Engineer: A phenylalanine stands out in a loop of this site, which is otherwise mostly strands. The target is a YxeA family protein from the Bacillus cereus group.

Its sequence is: MYYVQITTDAKIKSGVSKEGNKYTEYNYELQGFDENGNEKTVKFNGFKELRKEAFLRVFHSDKKGVTAWEEVKKDELPGKVKEKLDVK

The starting design, a 91-residue minibinder, is: QEQQEQQEQGEDSGVESAIANQIEDLQELKDLIILARQAGDSEEMEYFAEFFQQYLEQFMAFIEENGLEDDHTLMQEIEEFMQFLESVLSQ

In silico complex, binder last:
Amino acid sequence: MYYVQITTDAKIKSGVSKEGNKYTEYNYELQGFDENGNEKTVKFNGFKELRKEAFLRVFHSDKKGVTAWEEVKKDELPGKVKEKLDVK
Amino acid sequence: QEQQEQQEQGEDSGVESAIANQIEDLQELKDLIILARQAGDSEEMEYFAEFFQQYLEQFMAFIEENGLEDDHTLMQEIEEFMQFLESVLSQ
Repeated sequence: MYYVQITTDAKIKSGVSKEGNKYTEYNYELQGFDENGNEKTVKFNGFKELRKEAFLRVFHSDKKGVTAWEEVKKDELPGKVKEKLDVK
Repeated sequence: QEQQEQQEQGEDSGVESAIANQIEDLQELKDLIILARQAGDSEEMEYFAEFFQQYLEQFMAFIEENGLEDDHTLMQEIEEFMQFLESVLSQ
């Protein structure tokens, strides 16, 4: 399980179908930290833009990569994660 | 009292937020597929169905890894998504 902060804009993969239907997939690539402060590059996507400065708990599978995520409050971050993300 | 605490469990609400995010993405893709089907655009349907299948597989892996299979309401949602995908793929 890794923690990230939304510090950058998503890389947008948007398209217009042949019928003109617009869609936007938001792709995030962020430095995540586990509860012990170990670093990993975390990549995930979705169909909604995430709020800037938000902290996420990211569920990760060795086989499937990121399988889910959820917003957490900064008080829910492990102490090592707060230190690595420079959370005051 | 225990019901109040269960309704306000912060740890469990964290998992519920992850579930809600996955359902929102699957619902968005389902809506896109429905629109393509109404337009008779089988290419667009297949395009979004690939995303839908990928996101559903990720969600099912999340459910298995977090031991959520006993949540009957959640598993009913999964069944509905799987039935929808099957209906799209059978066209």

Analyst: That is the target's Phe47, and the binder's second and third helices both rest against it. These structures, and every change in binding, are computed rather than measured.

Engineer: What does Gly14Tyr do, in the binder's second helix?

Analyst: It is expected to reduce affinity. Gly14 only grazes the target's Arg57 and Glu70, and with tyrosine there is no reliable bound arrangement. The ring may need more room than this spot offers.

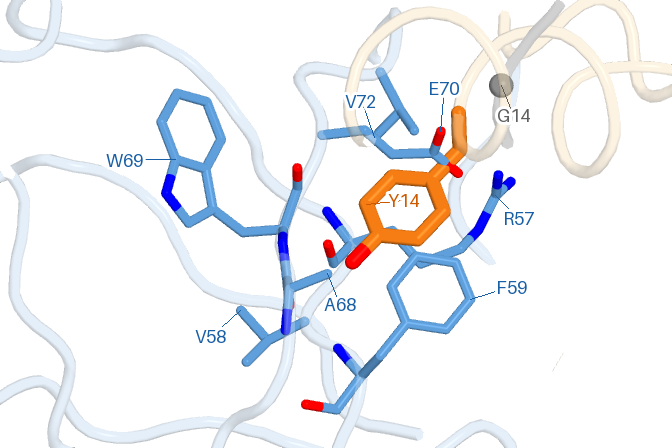
Gly14Tyr laid onto the earlier pose near target Arg57, Phe59 and Glu70, with the old side chain gray, the new one orange and target residues blue. Only one of the repeated predictions is pictured each time, with dashes for its possible hydrogen bonds; only those that persist from model to model count as bonds in the text.

Engineer: And Asp41Arg/Phe62Ile, in a loop and the third helix?

Analyst: Affinity is expected to fall. Asp41 lies against the target's like-charged Glu19, while Phe62 covers target Phe59, Thr67 and Ala68. Arginine looks a natural partner for Glu19, but the variant has no dependable pose, and either mutation could be responsible.

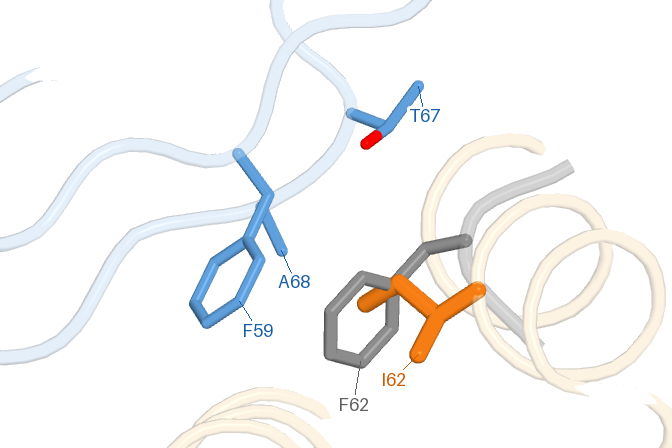
Phe62Ile with target Phe59, Thr67 and Ala68.

Engineer: What about Phe62Gln alone?

Analyst: This is expected to reduce affinity too, again leaving the binder's placement uncertain. A polar amide is probably a poor substitute for a broad, nonpolar ring against the target's Phe59 and Ala68.

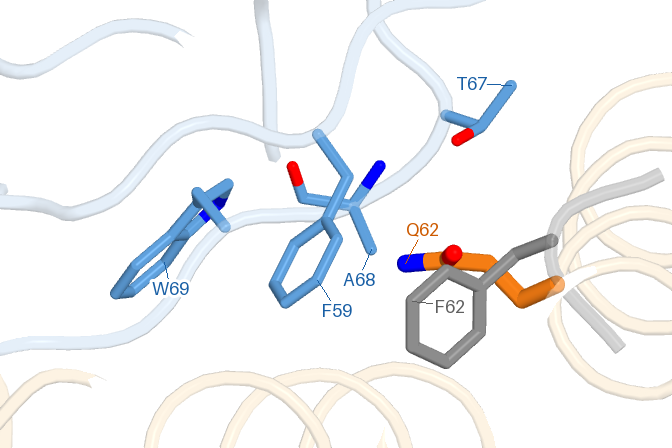
Phe62Gln laid onto the earlier pose, with target Phe59, Thr67, Ala68 and Trp69.

Engineer: How does Glu44Leu fare, in the third helix?

Analyst: It is expected to enhance affinity greatly, and becomes the incumbent. Glutamate touches the target's Ser17, whereas leucine settles against target Asn21 and Tyr23, plausibly covering the aromatic ring without the cost of burying a charge. Contacts change elsewhere too: binder Glu28 replaces Glu24 in a salt bridge to target Lys48, and binder Val15 reaches target Phe59.

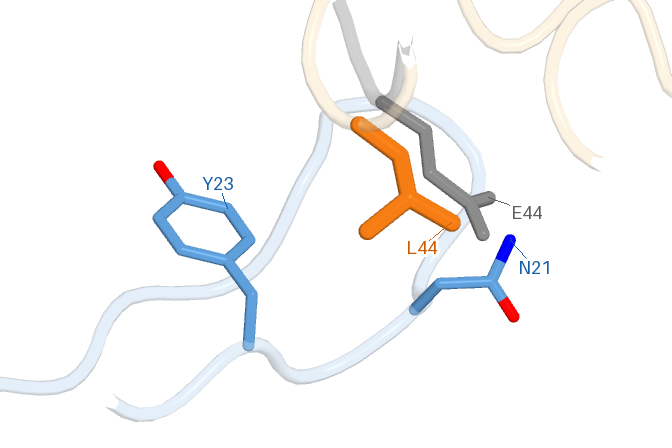
Glu44Leu with target Asn21 and Tyr23, the old binder laid onto the new pose.

Engineer: With that leucine in place, what about Asp25His in the second helix?

Analyst: Expected affinity is about the same, so the incumbent stays. Aspartate forms a salt bridge with the target's Lys48; histidine gives that up and leans on target Trp69. The new ring contact may offset the lost charge pair, though other contacts also change.

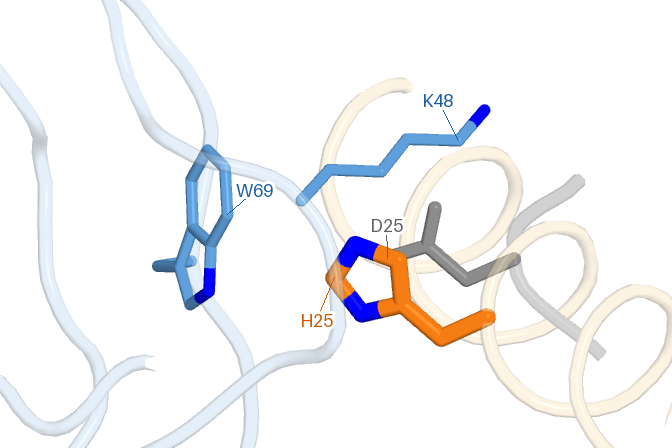
Asp25His with target Lys48 and Trp69.

Engineer: And Asp41Glu, back in the loop?

Analyst: The prediction is reduced affinity. In the incumbent, Asp41 hydrogen-bonds to the target's Ser17 and Asn21 and rests on Glu19. Glutamate retains only the Asn21 contact. Since the charge is unchanged, the shorter side chain seems to fit the two hydrogen-bond partners better.

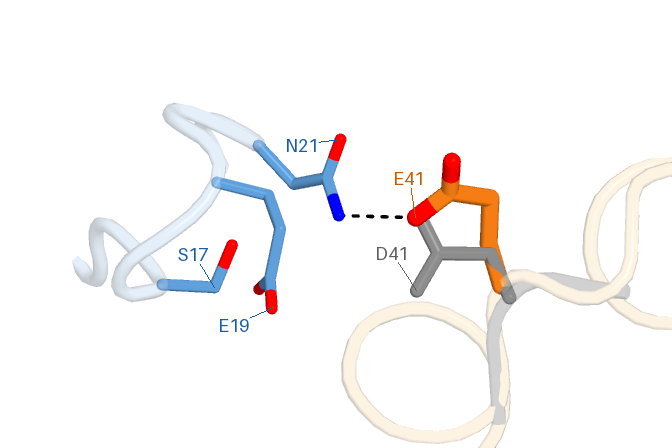
Asp41Glu with target Ser17, Glu19 and Asn21.

Engineer: What happens with the binder's Tyr47Phe, in the third helix?

Analyst: That is expected to enhance affinity, and it is carried forward. Tyrosine lies on the target's Tyr23 and hydrogen-bonds to the backbone of target Thr24 and Glu25. Phenylalanine loses those bonds but packs against all three residues. Close packing may be worth more here than a hydroxyl, which must shed water to make its bonds.

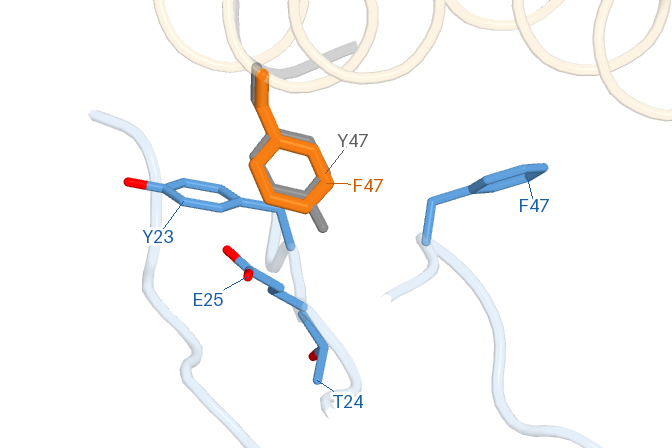
Binder Tyr47Phe with target Tyr23, Thr24, Glu25 and Phe47.

Engineer: How about Ala18Arg/Asn21Trp, both in the binder's second helix?

Analyst: A large reduction in affinity is expected. Arginine keeps alanine's contact with target Phe59 and adds Glu70. Tryptophan lies against target Trp69 and Glu71, but loses asparagine's hydrogen bond to the Trp69 backbone. Binder Gln22, Gln54 and Tyr55 lose contacts as well. The added bulk may disturb the fit, though neither mutation is tested alone.

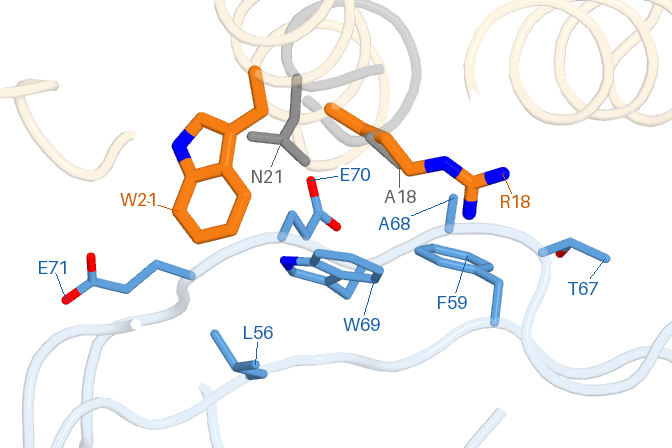
Ala18Arg/Asn21Trp with target Phe59, Trp69, Glu70 and Glu71.

Engineer: What does Glu46Ala do, in the third helix?

Analyst: It should leave predicted affinity essentially unchanged, and is not kept. Neither side chain has a lasting contact with the target, which likely explains the indifference.

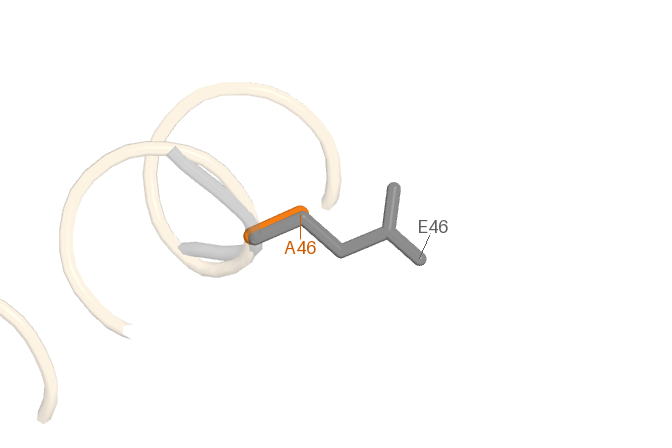
Glu46Ala, with no target residue close enough to draw.

Engineer: And Gly10Arg/Ala39Gly, in the second helix?

Analyst: No real change in affinity is expected, so the incumbent holds. Neither position engages the target consistently, before or after.

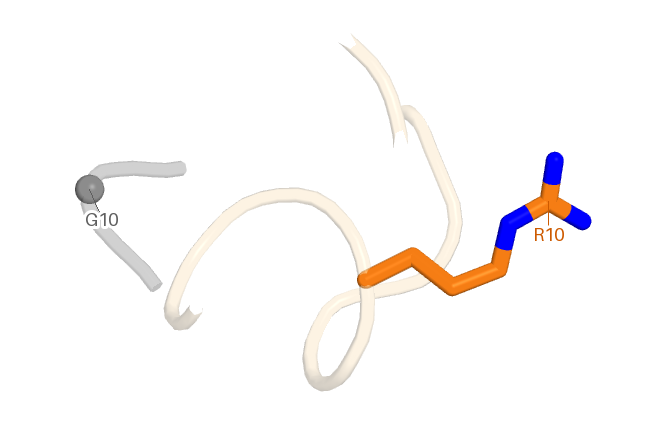
Gly10Arg, the old binder laid onto the new pose, with no target residue close enough to draw.

Engineer: What about Leu29Val/Glu43Met, one in each contacting helix?

Analyst: Together they are expected to reduce affinity. Valine still touches the target's Phe47, as leucine does, but is shorter and less suited to a helix. Methionine keeps the contact with target Ser17 and adds Lys18, while losing glutamate's packing and hydrogen bond with Tyr23. Either change could account for the decline.

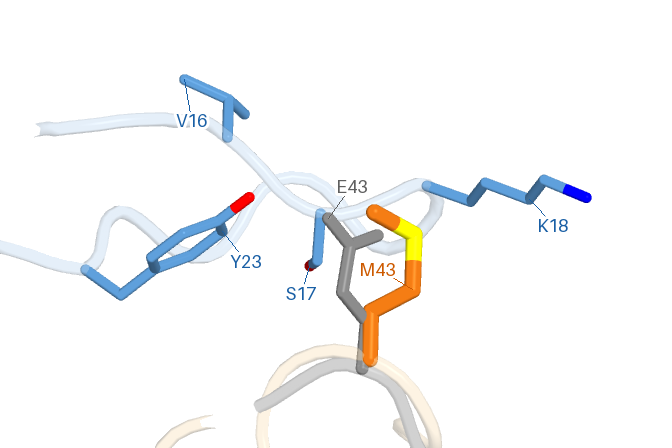
Glu43Met with target Val16, Ser17, Lys18 and Tyr23.

Engineer: How does Gln22Asp/Asp41Asn turn out?

Analyst: Expected affinity drops sharply, and no trustworthy pose emerges. In the incumbent, Gln22 rests on the target's Ala68, and Asp41 bonds to target Ser17 and Asn21. Asparagine removes the like charge beside target Glu19 but may weaken those bonds, while aspartate at 22 could bring a charge against a nonpolar surface. Their effects cannot be separated.

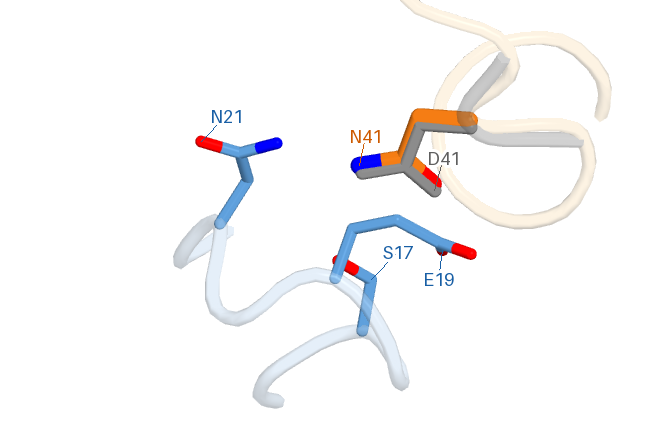
Asp41Asn laid onto the earlier pose, with target Ser17, Glu19 and Asn21.

Engineer: And Gln58Ile, in the third helix?

Analyst: Affinity is expected to hold about level, and the mutation is not adopted. Both side chains sit against the target's Thr67 and Trp69, but isoleucine cannot make glutamine's hydrogen bond to the Val66 backbone. New contacts may compensate: binder Gln22 bonds to the Trp69 backbone, and binder Asp25 touches target Phe47.

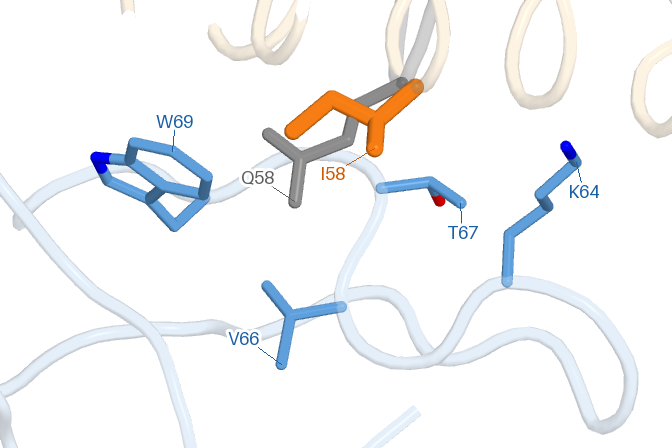
Gln58Ile with target Lys64, Val66, Thr67 and Trp69.

Engineer: What does Glu65Lys do, farther along that helix?

Analyst: It is expected to reduce affinity substantially. Glutamate hydrogen-bonds to the target's Ser61, whereas lysine finds no stable partner. The binder shifts, and its Ala18, Asn21 and Gln22 lose contacts with target Phe59, Trp69 and Ala68, respectively. Glu65 may anchor this end, and a positive charge may be unwelcome near target Lys64.

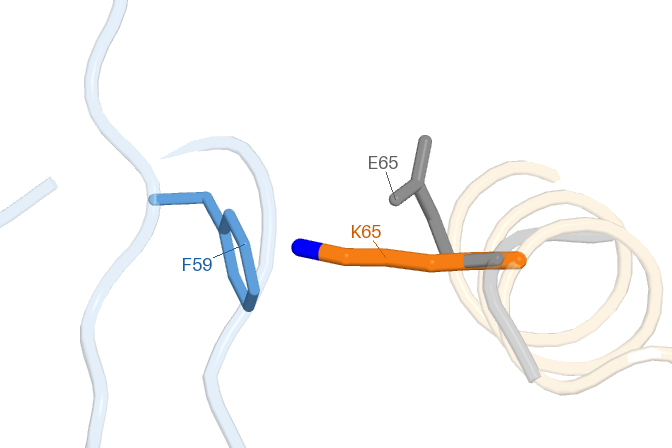
Glu65Lys with target Phe59, the old binder laid onto the new pose.

Engineer: How about Gln22Met?

Analyst: The expected effect on affinity is negligible, so the incumbent remains. Methionine keeps glutamine's contact with the target's Ala68 and adds Trp69. The position appears to accept either long, uncharged side chain.

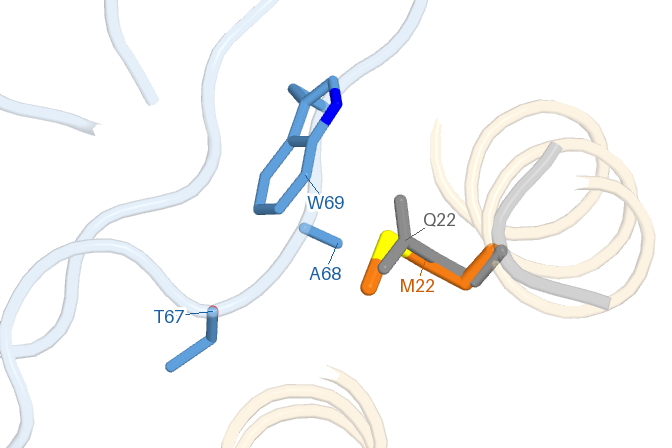
Gln22Met with target Thr67, Ala68 and Trp69.

Engineer: And Asp25Glu/Gly40Ala, in the second helix and the adjoining loop?

Analyst: The pair is expected to enhance affinity and becomes the incumbent. Glutamate preserves the salt bridge to the target's Lys48, and alanine, like glycine, only brushes target Glu19. Binder Gln22 gains a hydrogen bond to the target's Trp69 backbone, while binder Gln58 loses contact with that residue. The contacts do not clearly explain the gain. Glutamate favors helices more than aspartate does, and alanine may stiffen the loop, but neither can be credited alone.

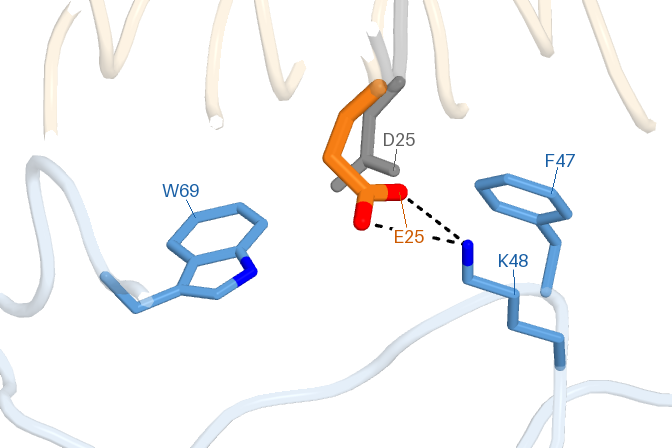
Asp25Glu with target Phe47, Lys48 and Trp69.

Engineer: Which design is best overall?

Analyst: The one carrying Asp25Glu/Gly40Ala/Glu44Leu/Tyr47Phe. It is expected to have much higher affinity than the start, and its interface is predicted with confidence.

Its sequence is: QEQQEQQEQGEDSGVESAIANQIEELQELKDLIILARQAADSELMEFFAEFFQQYLEQFMAFIEENGLEDDHTLMQEIEEFMQFLESVLSQ

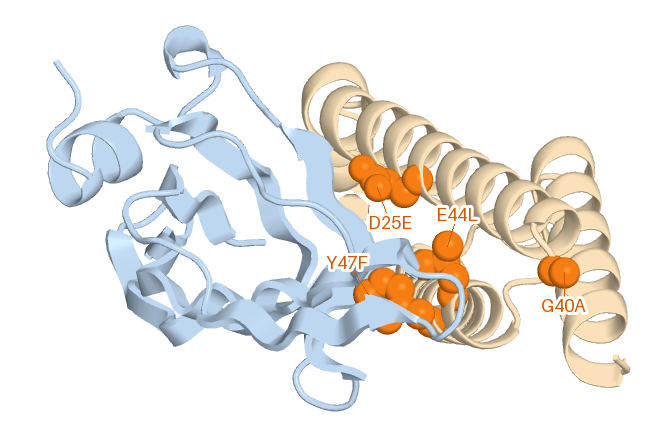
The final complex, target pale blue and binder pale orange, with side chains that differ from the start as orange spheres.

Engineer: So what does this target want from a binder?

Analyst: The predictions favor nonpolar cover for its aromatic residues. Binder Leu44 and Phe47 suit the area around target Tyr23. Binder Leu29, Leu32, Phe48, Phe51 and Tyr55 surround target Phe47, though none of these is varied alone. Binder Phe62, preferred over glutamine, joins Ala18 on target Phe59.

Around that packing, they favor well-placed polar groups: binder Asp41 for target Ser17 and Asn21, binder Asn21 for the Trp69 backbone, and binder Glu65 for target Ser61. Binder Glu25 and Glu28 pair with target Lys48, although histidine at 25 does about as well as aspartate. Binder positions 22 and 58 tolerate methionine and isoleucine, respectively, and the changes at 10, 39 and 46 matter little.

They argue against tyrosine at binder position 14, bulky residues at 18 and 21 together, lysine at 65, and the Leu29Val/Glu43Met pair. Every variant replacing Asp41 also has lower predicted affinity, so a nearby like charge is not enough reason to remove it.